# Reading an antibody interface on phosphoglycerate mutase

The target is a clostridial phosphoglycerate mutase, possibly a single domain of it. The binding site combines several strands, neighboring loops and the C-terminal tail.

Target sequence: MELVTVRDGSRTVYVEKNLIKQVVIHPQIQQVPGAPAHICGIMLYERIPVVFFRLGDSGSCACGFILGLRDGTMMGVTGEPGTEESGEPGEMAEAMPGIWEKKCDTIE

Starting antibody Fv: VH: QVQLVQSGAEVKKPGASVKVSCKAFGYTFQEYLIHWVRQAPGQGLEWVGWIVPDFGDANYAQKFQGRVTMTRDTSISTAYMELSRLRSDDTAVYYCARSKVTNRALAIWGQGTMVTVSS VL: DIQMTQSPSSVSASVGDRVTIACRASESVKKDLNWYQQRPGKAPQLLIYAASKLVSGVPSRFSGSGSGTDFTLTINSLQPEDFATYYCQQDARTPLTFGGGTKLEIK

Folding the sequences together gives this model.
Amino acid sequence: MELVTVRDGSRTVYVEKNLIKQVVIHPQIQQVPGAPAHICGIMLYERIPVVFFRLGDSGSCACGFILGLRDGTMMGVTGEPGTEESGEPGEMAEAMPGIWEKKCDTIE
Amino acid sequence: QVQLVQSGAEVKKPGASVKVSCKAFGYTFQEYLIHWVRQAPGQGLEWVGWIVPDFGDANYAQKFQGRVTMTRDTSISTAYMELSRLRSDDTAVYYCARSKVTNRALAIWGQGTMVTVSS
Amino acid sequence: DIQMTQSPSSVSASVGDRVTIACRASESVKKDLNWYQQRPGKAPQLLIYAASKLVSGVPSRFSGSGSGTDFTLTINSLQPEDFATYYCQQDARTPLTFGGGTKLEIK
Repeated sequence: MELVTVRDGSRTVYVEKNLIKQVVIHPQIQQVPGAPAHICGIMLYERIPVVFFRLGDSGSCACGFILGLRDGTMMGVTGEPGTEESGEPGEMAEAMPGIWEKKCDTIE
Repeated sequence: QVQLVQSGAEVKKPGASVKVSCKAFGYTFQEYLIHWVRQAPGQGLEWVGWIVPDFGDANYAQKFQGRVTMTRDTSISTAYMELSRLRSDDTAVYYCARSKVTNRALAIWGQGTMVTVSS
Repeated sequence: DIQMTQSPSSVSASVGDRVTIACRASESVKKDLNWYQQRPGKAPQLLIYAASKLVSGVPSRFSGSGSGTDFTLTINSLQPEDFATYYCQQDARTPLTFGGGTKLEIK
């Protein structure tokens, strides 16, 4: 499957390329007062409010990735764009439909 | 330090619902999966499902689809499992357990919650 | 769904014995196989993950081996605290599935 890497600090996720609706350079994300720390804020995409999630601890906002999930919901992820890659399901763990991380040999 | 603490035992009648809680301590709640596993008296372990606390997305075993709902409240680091339309064969100890997204071995377990369904 | 078959369902053994417990998956799970120990009245505890990796603090008399469909838990030189029920479990694909368990009893 075709994957795009998104990085923020030490965390890397792999997003199925066909879920990406748009990549926004230096996205203008509105903060939401009282939101949990893992929520960057919201931004409108085609008149729909999209919640943006902080991927890692560096807080990079170089790009915003607007994703259309298979159930029809939309979400955003901020981070630094990586490379396009081919991925094998047996080597990856799917955290959410279409969003993957590499399997690892640690349990902590 | 890392610990999962579950709510107390429940006694229910057939047809009712039960909601079990699992409070996490000593780690960043959003970074790990919370699984639910049950064990009927004298029986083996049965996986019920998991929840991704960051997004609230859940994955259920087919047997429980339509009767189980897994939720969480990230502000209090607590996961919930609700099982509806209870019947006597739902009598079991219900455990929560934690794994990484990238390694799904169940390394940390709650103490278990006994749910008894009887007339 | 991947069915996990454990054998034997129970075993009687003495302190000092060597015991092996087998686990078979209905299709390949590669190395995505875990072993748990459950003492009576307690929650399960992870012993081994990724088929052969010992959890920190687990005694070295426990070992795991295998890949694909056939896996083994070995306990060398049984101790009194090892009399418990043991479960294998695959984590390659949802639904996660457990073996039926092996009860290890004192002879």

Residues are numbered sequentially along each chain. Each round mutates the best design so far, called the reference. All structures and outcomes here are computed predictions, untested by experiment.

## The heavy-chain CDR-H1 and CDR-H3 loops

Round 1 mutates heavy-chain Glu31 to Asp, and the prediction is about equivalent to the reference. Neither acid makes steady contact with the target here, so shortening the side chain probably matters little. Glu31 stays.

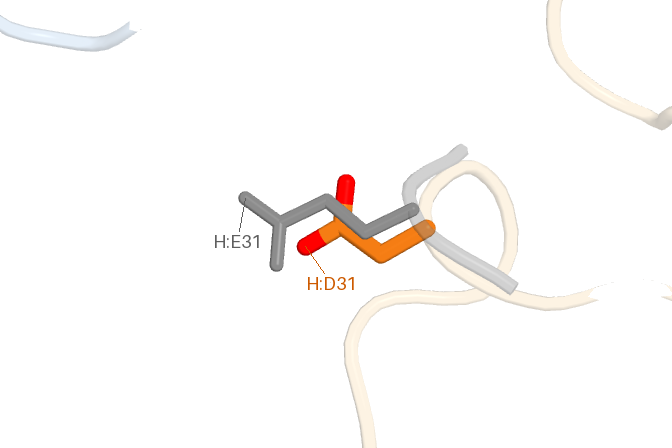
Heavy-chain Glu31 to Asp, with no target residue near enough to draw; close-ups show old side chains in gray, new ones in orange and target residues in blue. Throughout, dashed lines are the polar contacts of just the one model drawn; only those that persist from model to model count as bonds in the text.

Round 2 takes heavy-chain Thr102 to Ile, and computed binding is weaker. Threonine lies against target Glu101, Lys102, Lys103 and Cys104, sharing a backbone-to-backbone hydrogen bond with Cys104. The variant cannot be placed reliably, so we can only infer that extra bulk or loss of the hydroxyl is unwelcome.

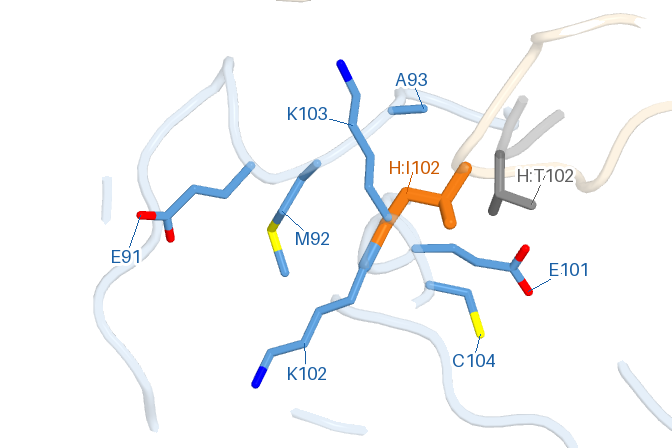
Heavy-chain Thr102 to Ile, near target Ala93 and Glu101 through Cys104.

When round 3 changes heavy-chain Arg98 to Asn, binding is expected to weaken. Arginine only grazes target Ile107 and Glu108, and the variant's position is uncertain, so the contacts do not explain the loss.

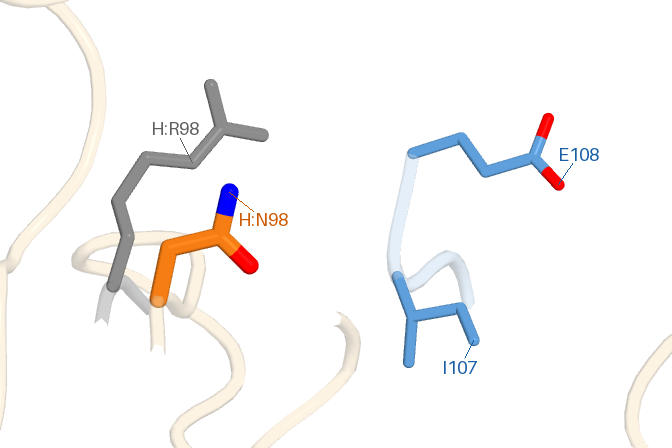
Heavy-chain Arg98 to Asn, near target Ile107 and Glu108.

With heavy-chain Thr102 to Lys in round 4, the modelled antibody holds the target less firmly. No dependable binding geometry emerges. A long, positive side chain may fit poorly beside target Lys102 and Lys103.

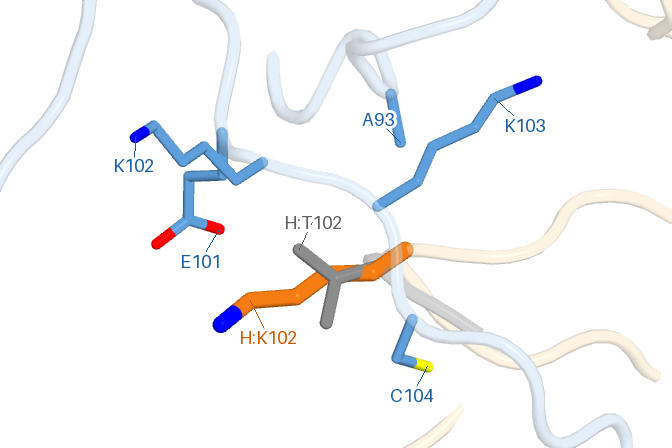
Heavy-chain Thr102 to Lys, near target Ala93 and Glu101 through Cys104.

Looking at round 5, heavy-chain Thr102 to Asn, the predicted verdict is neutral. Asparagine keeps the packing and backbone bond with target Cys104, trading the other packing for a hydrogen bond to the backbone of target Lys102. These changes may offset each other. The starting design is still the reference.

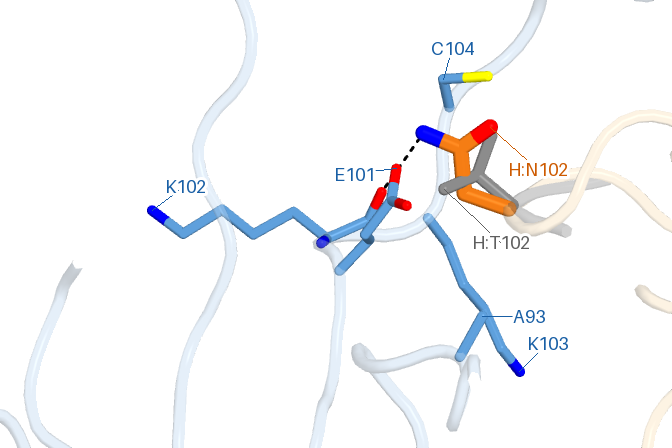
Heavy-chain Thr102 to Asn, near target Ala93 and Glu101 through Cys104.

## The heavy-chain CDR-H2 loop

Round 6 mutates heavy-chain Asp54 to Arg, and the prediction is better than the reference. Both residues rest against target His38 and hydrogen-bond to it through their backbone. Arginine reaches farther, touching target Leu55 and bonding to the backbones of target Arg54 and Leu55.

Those bonds plausibly outweigh several costs. The new arginine approaches positive target Arg11, and heavy-chain Glu31 now lies near negative target Asp57. Heavy-chain Lys100 also leaves target Cys104, while light-chain Tyr49 loses its bond to the backbone of target Asp105. The mutation is carried forward.

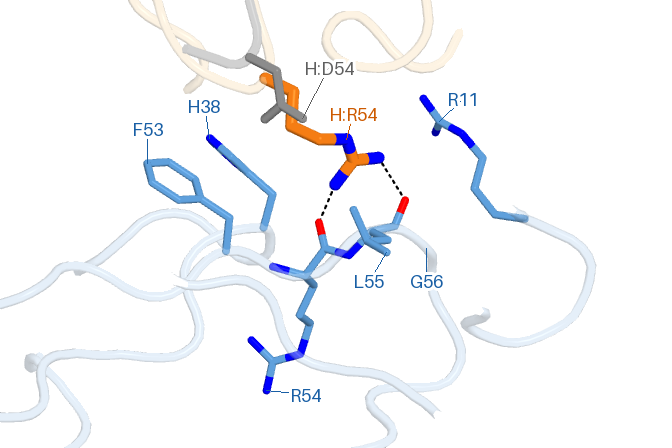
Heavy-chain Asp54 to Arg, near target Arg11, His38, Arg54 and Leu55.

Round 7 takes heavy-chain Asp57 to Gly, and computed binding is essentially unaltered. Aspartate leans on target Met96, whereas glycine makes no lasting contact, suggesting that the acid contributes little overall. The reference stands.

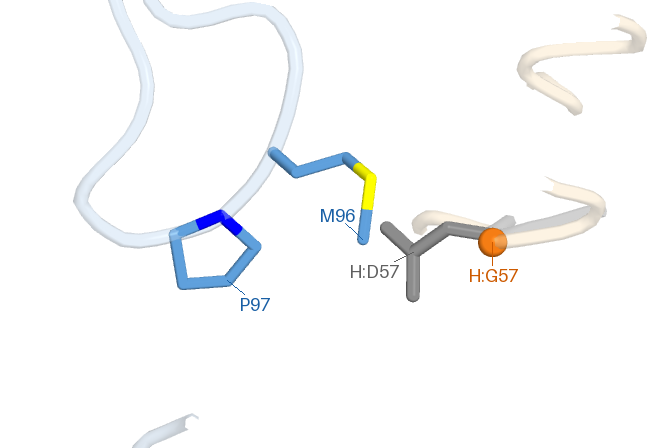
Heavy-chain Asp57 to Gly, near target Met96 and Pro97.

When round 8 changes heavy-chain Asp57 to Asn, binding is expected to strengthen. Asparagine still touches target Met96 and adds a hydrogen bond to the backbone of target Ala95. Its amide can donate to a carbonyl, which neither aspartate nor glycine can do through a side chain, and this likely explains the gain. Asn57 joins the reference.

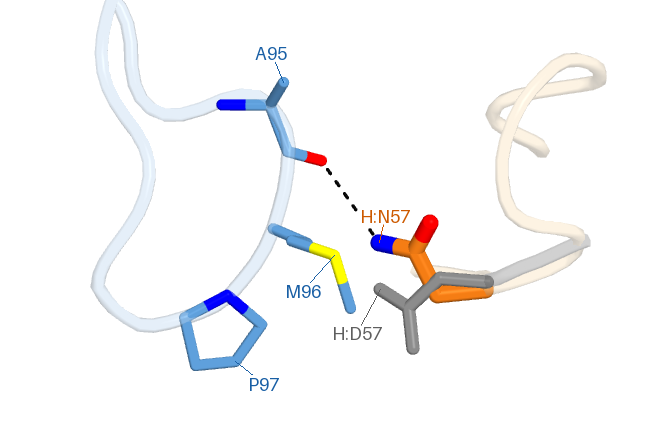
Heavy-chain Asp57 to Asn, near target Ala95, Met96 and Pro97.

## The light chain and the target's tail

With light-chain Asp32 to Gln in round 9, the modelled antibody holds the target about as firmly. A salt bridge to target Lys103 becomes a hydrogen bond with packing, while heavy-chain Arg104 loses touch with target Ala93. A neutral polar partner seems adequate for this lysine, but Asp32 stays.

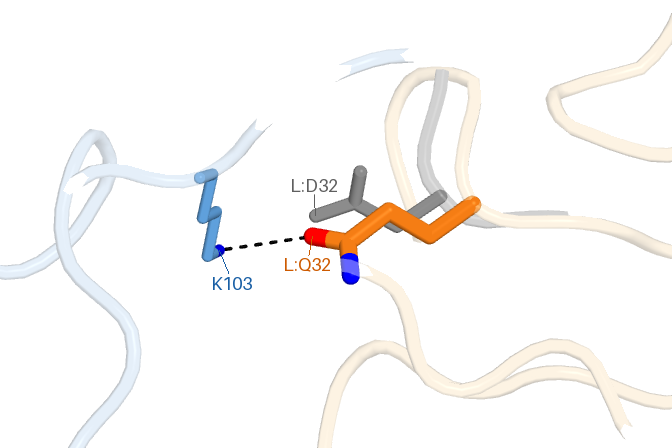
Light-chain Asp32 to Gln, near target Lys103.

Looking at round 10, light-chain Tyr49 to Trp, the predicted verdict is unfavorable. This framework tyrosine sits against target Ile107, and tryptophan covers target Asp105 and Thr106 as well. However, heavy-chain Ala107 loses target Ile107, and light-chain Lys53 loses target Asp105, although heavy-chain Lys100 regains target Cys104. The larger ring may crowd out its neighbors. Tyr49 remains.

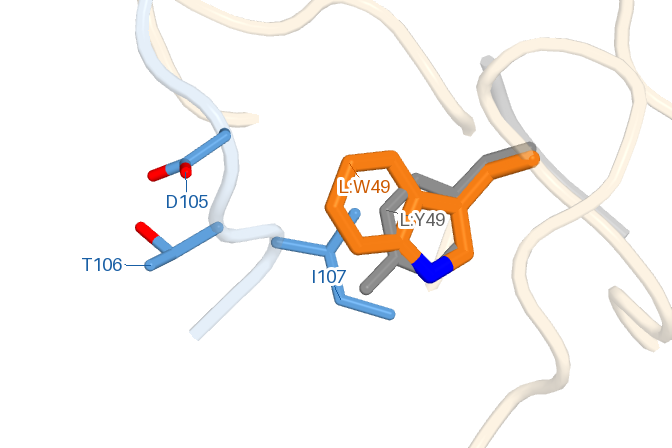
Light-chain Tyr49 to Trp, near target Asp105, Thr106 and Ile107.

## Heavy-chain loops along the strands and tail

Round 11 combines heavy-chain Glu31 to Asp with heavy-chain Thr102 to Asn, and the prediction is better than the reference. By now Glu31 forms a salt bridge with target Arg11. Aspartate keeps it and adds packing there, despite lying near negative target Asp57. Asn102 again bonds to the backbone of target Lys102. Elsewhere, heavy-chain Lys100 recovers target Cys104, and light-chain Tyr49 recovers its bond to target Asp105.

Each mutation was neutral alone in the starting design. The gain could reflect their pairing or the changed surroundings, so neither earns separate credit. Both are carried forward.

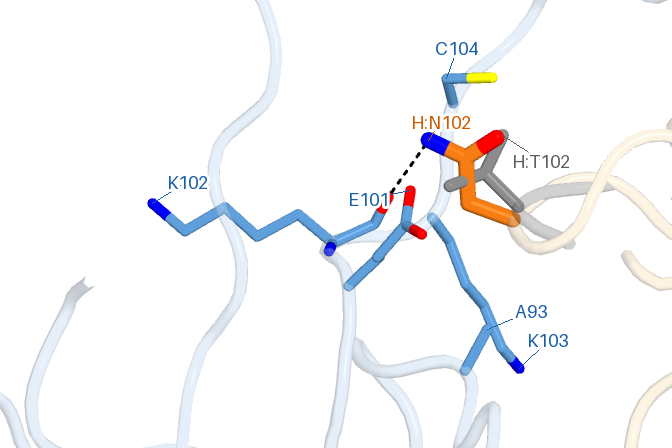
Heavy-chain Thr102 to Asn, near target Ala93 and Glu101 through Cys104.

Round 12 takes heavy-chain Arg104 to Gly, and computed binding is far weaker. Arginine lies on target Ala93 and hydrogen-bonds to the backbone of target Glu94. Glycine does neither and may also loosen the loop. A new contact between light-chain Tyr49 and target Thr106 does not compensate, and Arg104 stays.

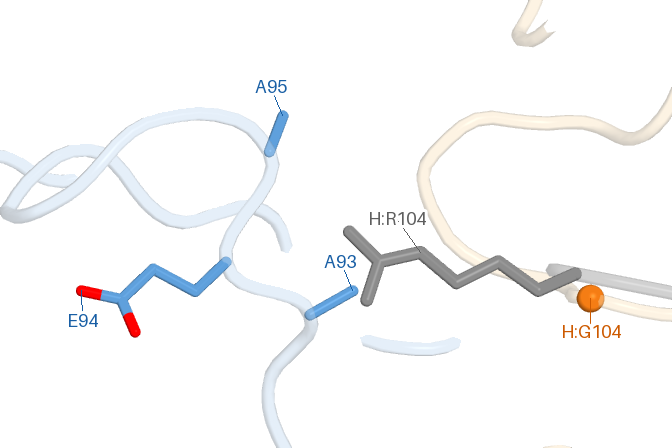
Heavy-chain Arg104 to Gly, near target Ala93, Glu94 and Ala95.

When round 13 changes heavy-chain Asn102 to Val, binding is expected to weaken. Valine makes the contacts threonine once made but lacks asparagine's bond to target Lys102. Heavy-chain Asp31, Lys100 and Val101 also lose packing against target Arg11, Cys104 and Glu101, respectively. Taken together, the variants suggest that this position prefers a compact, uncharged, polar side chain. Asn102 remains.

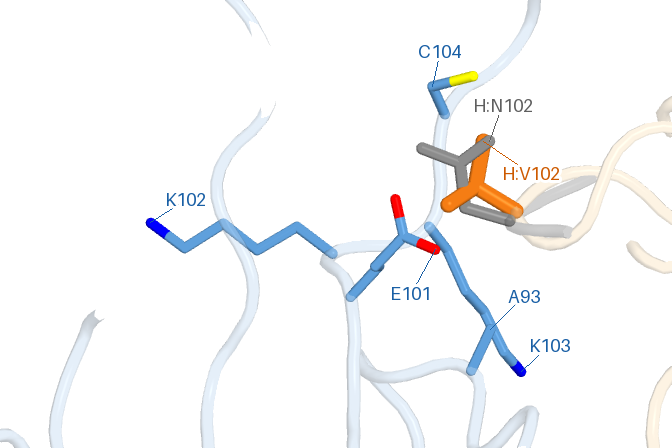
Heavy-chain Asn102 to Val, near target Ala93 and Glu101 through Cys104.

With heavy-chain Val101 to His and heavy-chain Asn103 to Tyr in round 14, the modelled antibody holds the target far less firmly. Valine nestles against target Ala95 and Glu101, while asparagine touches target Thr106 and bonds to the backbones of target Cys104 and Thr106. The rings may be too bulky, but the variant has no trustworthy placement and the two effects cannot be separated. Neither mutation is kept.

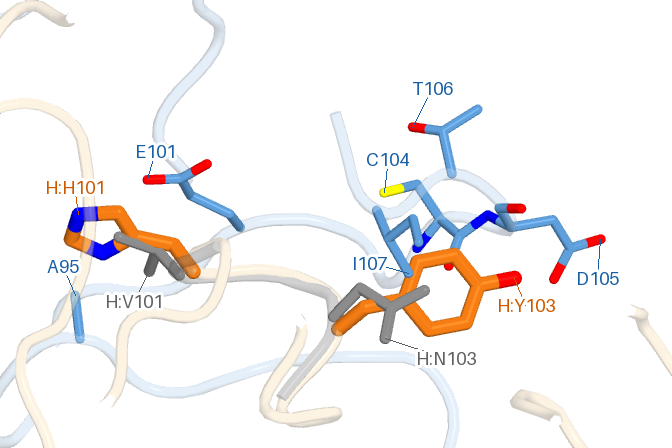
Heavy-chain Val101 to His and Asn103 to Tyr, overlaid on the reference pose, near target Ala95, Glu101 and Cys104 through Ile107.

Looking at round 15, heavy-chain Asn103 to Trp, the predicted verdict is strongly unfavorable. The complex cannot be modelled with confidence, but this single mutation shows that the position is sensitive by itself. A large ring probably cannot reproduce asparagine's bonds to the backbone of the target's tail. Asn103 stays.

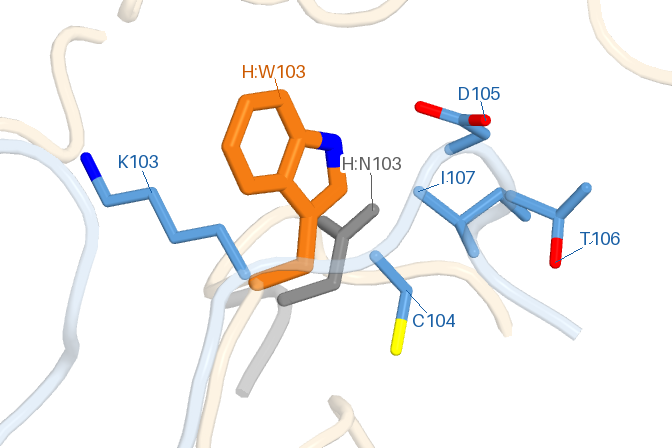
Heavy-chain Asn103 to Trp, near target Lys103 through Ile107.

Round 16 mutates heavy-chain Val52 to Asn, and the prediction is better than the reference. Valine only brushes target Ala95, whereas asparagine hydrogen-bonds to its backbone, as heavy-chain Asn57 does. Satisfying this backbone apparently outweighs two losses: heavy-chain Arg104's packing against target Ala93 and light-chain Tyr49's bond to target Asp105. Asn52 joins the reference.

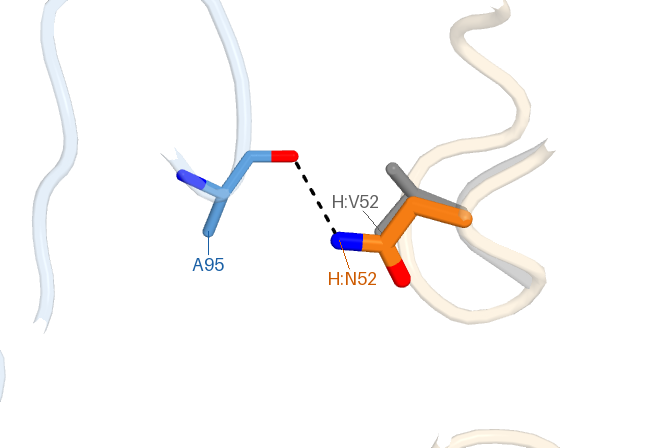
Heavy-chain Val52 to Asn, near target Ala95.

Round 17 takes heavy-chain Tyr32 to Ile, and computed binding is far weaker. Tyrosine rests against target Glu108 at the tail's tip. A shorter, branched side chain may fail to support that tip, though the variant's geometry is too uncertain to tell. Tyr32 remains.

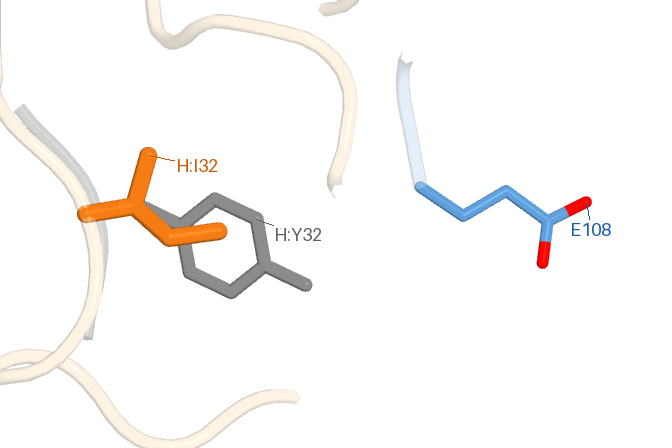
Heavy-chain Tyr32 to Ile, overlaid on the reference pose, near target Glu108.

## The whole interface

The best design comes from round 16 and is predicted to bind far better than the start, with a confidently modelled interface. It carries heavy-chain Glu31 to Asp, Val52 to Asn, Asp54 to Arg, Asp57 to Asn and Thr102 to Asn.

Final antibody Fv: VH: QVQLVQSGAEVKKPGASVKVSCKAFGYTFQDYLIHWVRQAPGQGLEWVGWINPRFGNANYAQKFQGRVTMTRDTSISTAYMELSRLRSDDTAVYYCARSKVNNRALAIWGQGTMVTVSS VL: DIQMTQSPSSVSASVGDRVTIACRASESVKKDLNWYQQRPGKAPQLLIYAASKLVSGVPSRFSGSGSGTDFTLTINSLQPEDFATYYCQQDARTPLTFGGGTKLEIK

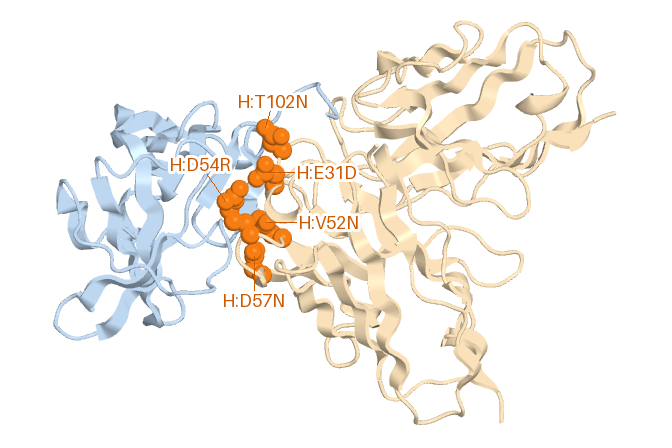
The final complex, with the target pale blue, the antibody pale orange and side chains that differ from the start as orange spheres.

The predictions chiefly favor side chains that hydrogen-bond to the target's exposed backbone. Heavy-chain Asn52 and Asn57 serve target Ala95, heavy-chain Asn102 and Asn103 follow the stretch from target Lys102 to Thr106, and heavy-chain Arg54 and Arg104 supply longer-reaching donors.

Around that network, they favor keeping heavy-chain Tyr32 and Arg98 and light-chain Tyr49. An acid at heavy-chain position 31 pairs with target Arg11, while either Asp or Gln at light-chain position 32 suits target Lys103. The model also places heavy-chain Phe55 on target Phe53, Met75 and Met96, and light-chain Leu46 and Val55 around target Ile107, although no round tests these hydrophobic residues.

The predictions disfavor hydrophobic or long, positive side chains at heavy-chain position 102, bulky rings at heavy-chain position 103, glycine at heavy-chain position 104, and a larger ring at light-chain position 49. On this surface, a well-placed hydrogen-bond donor appears to be worth more than added bulk.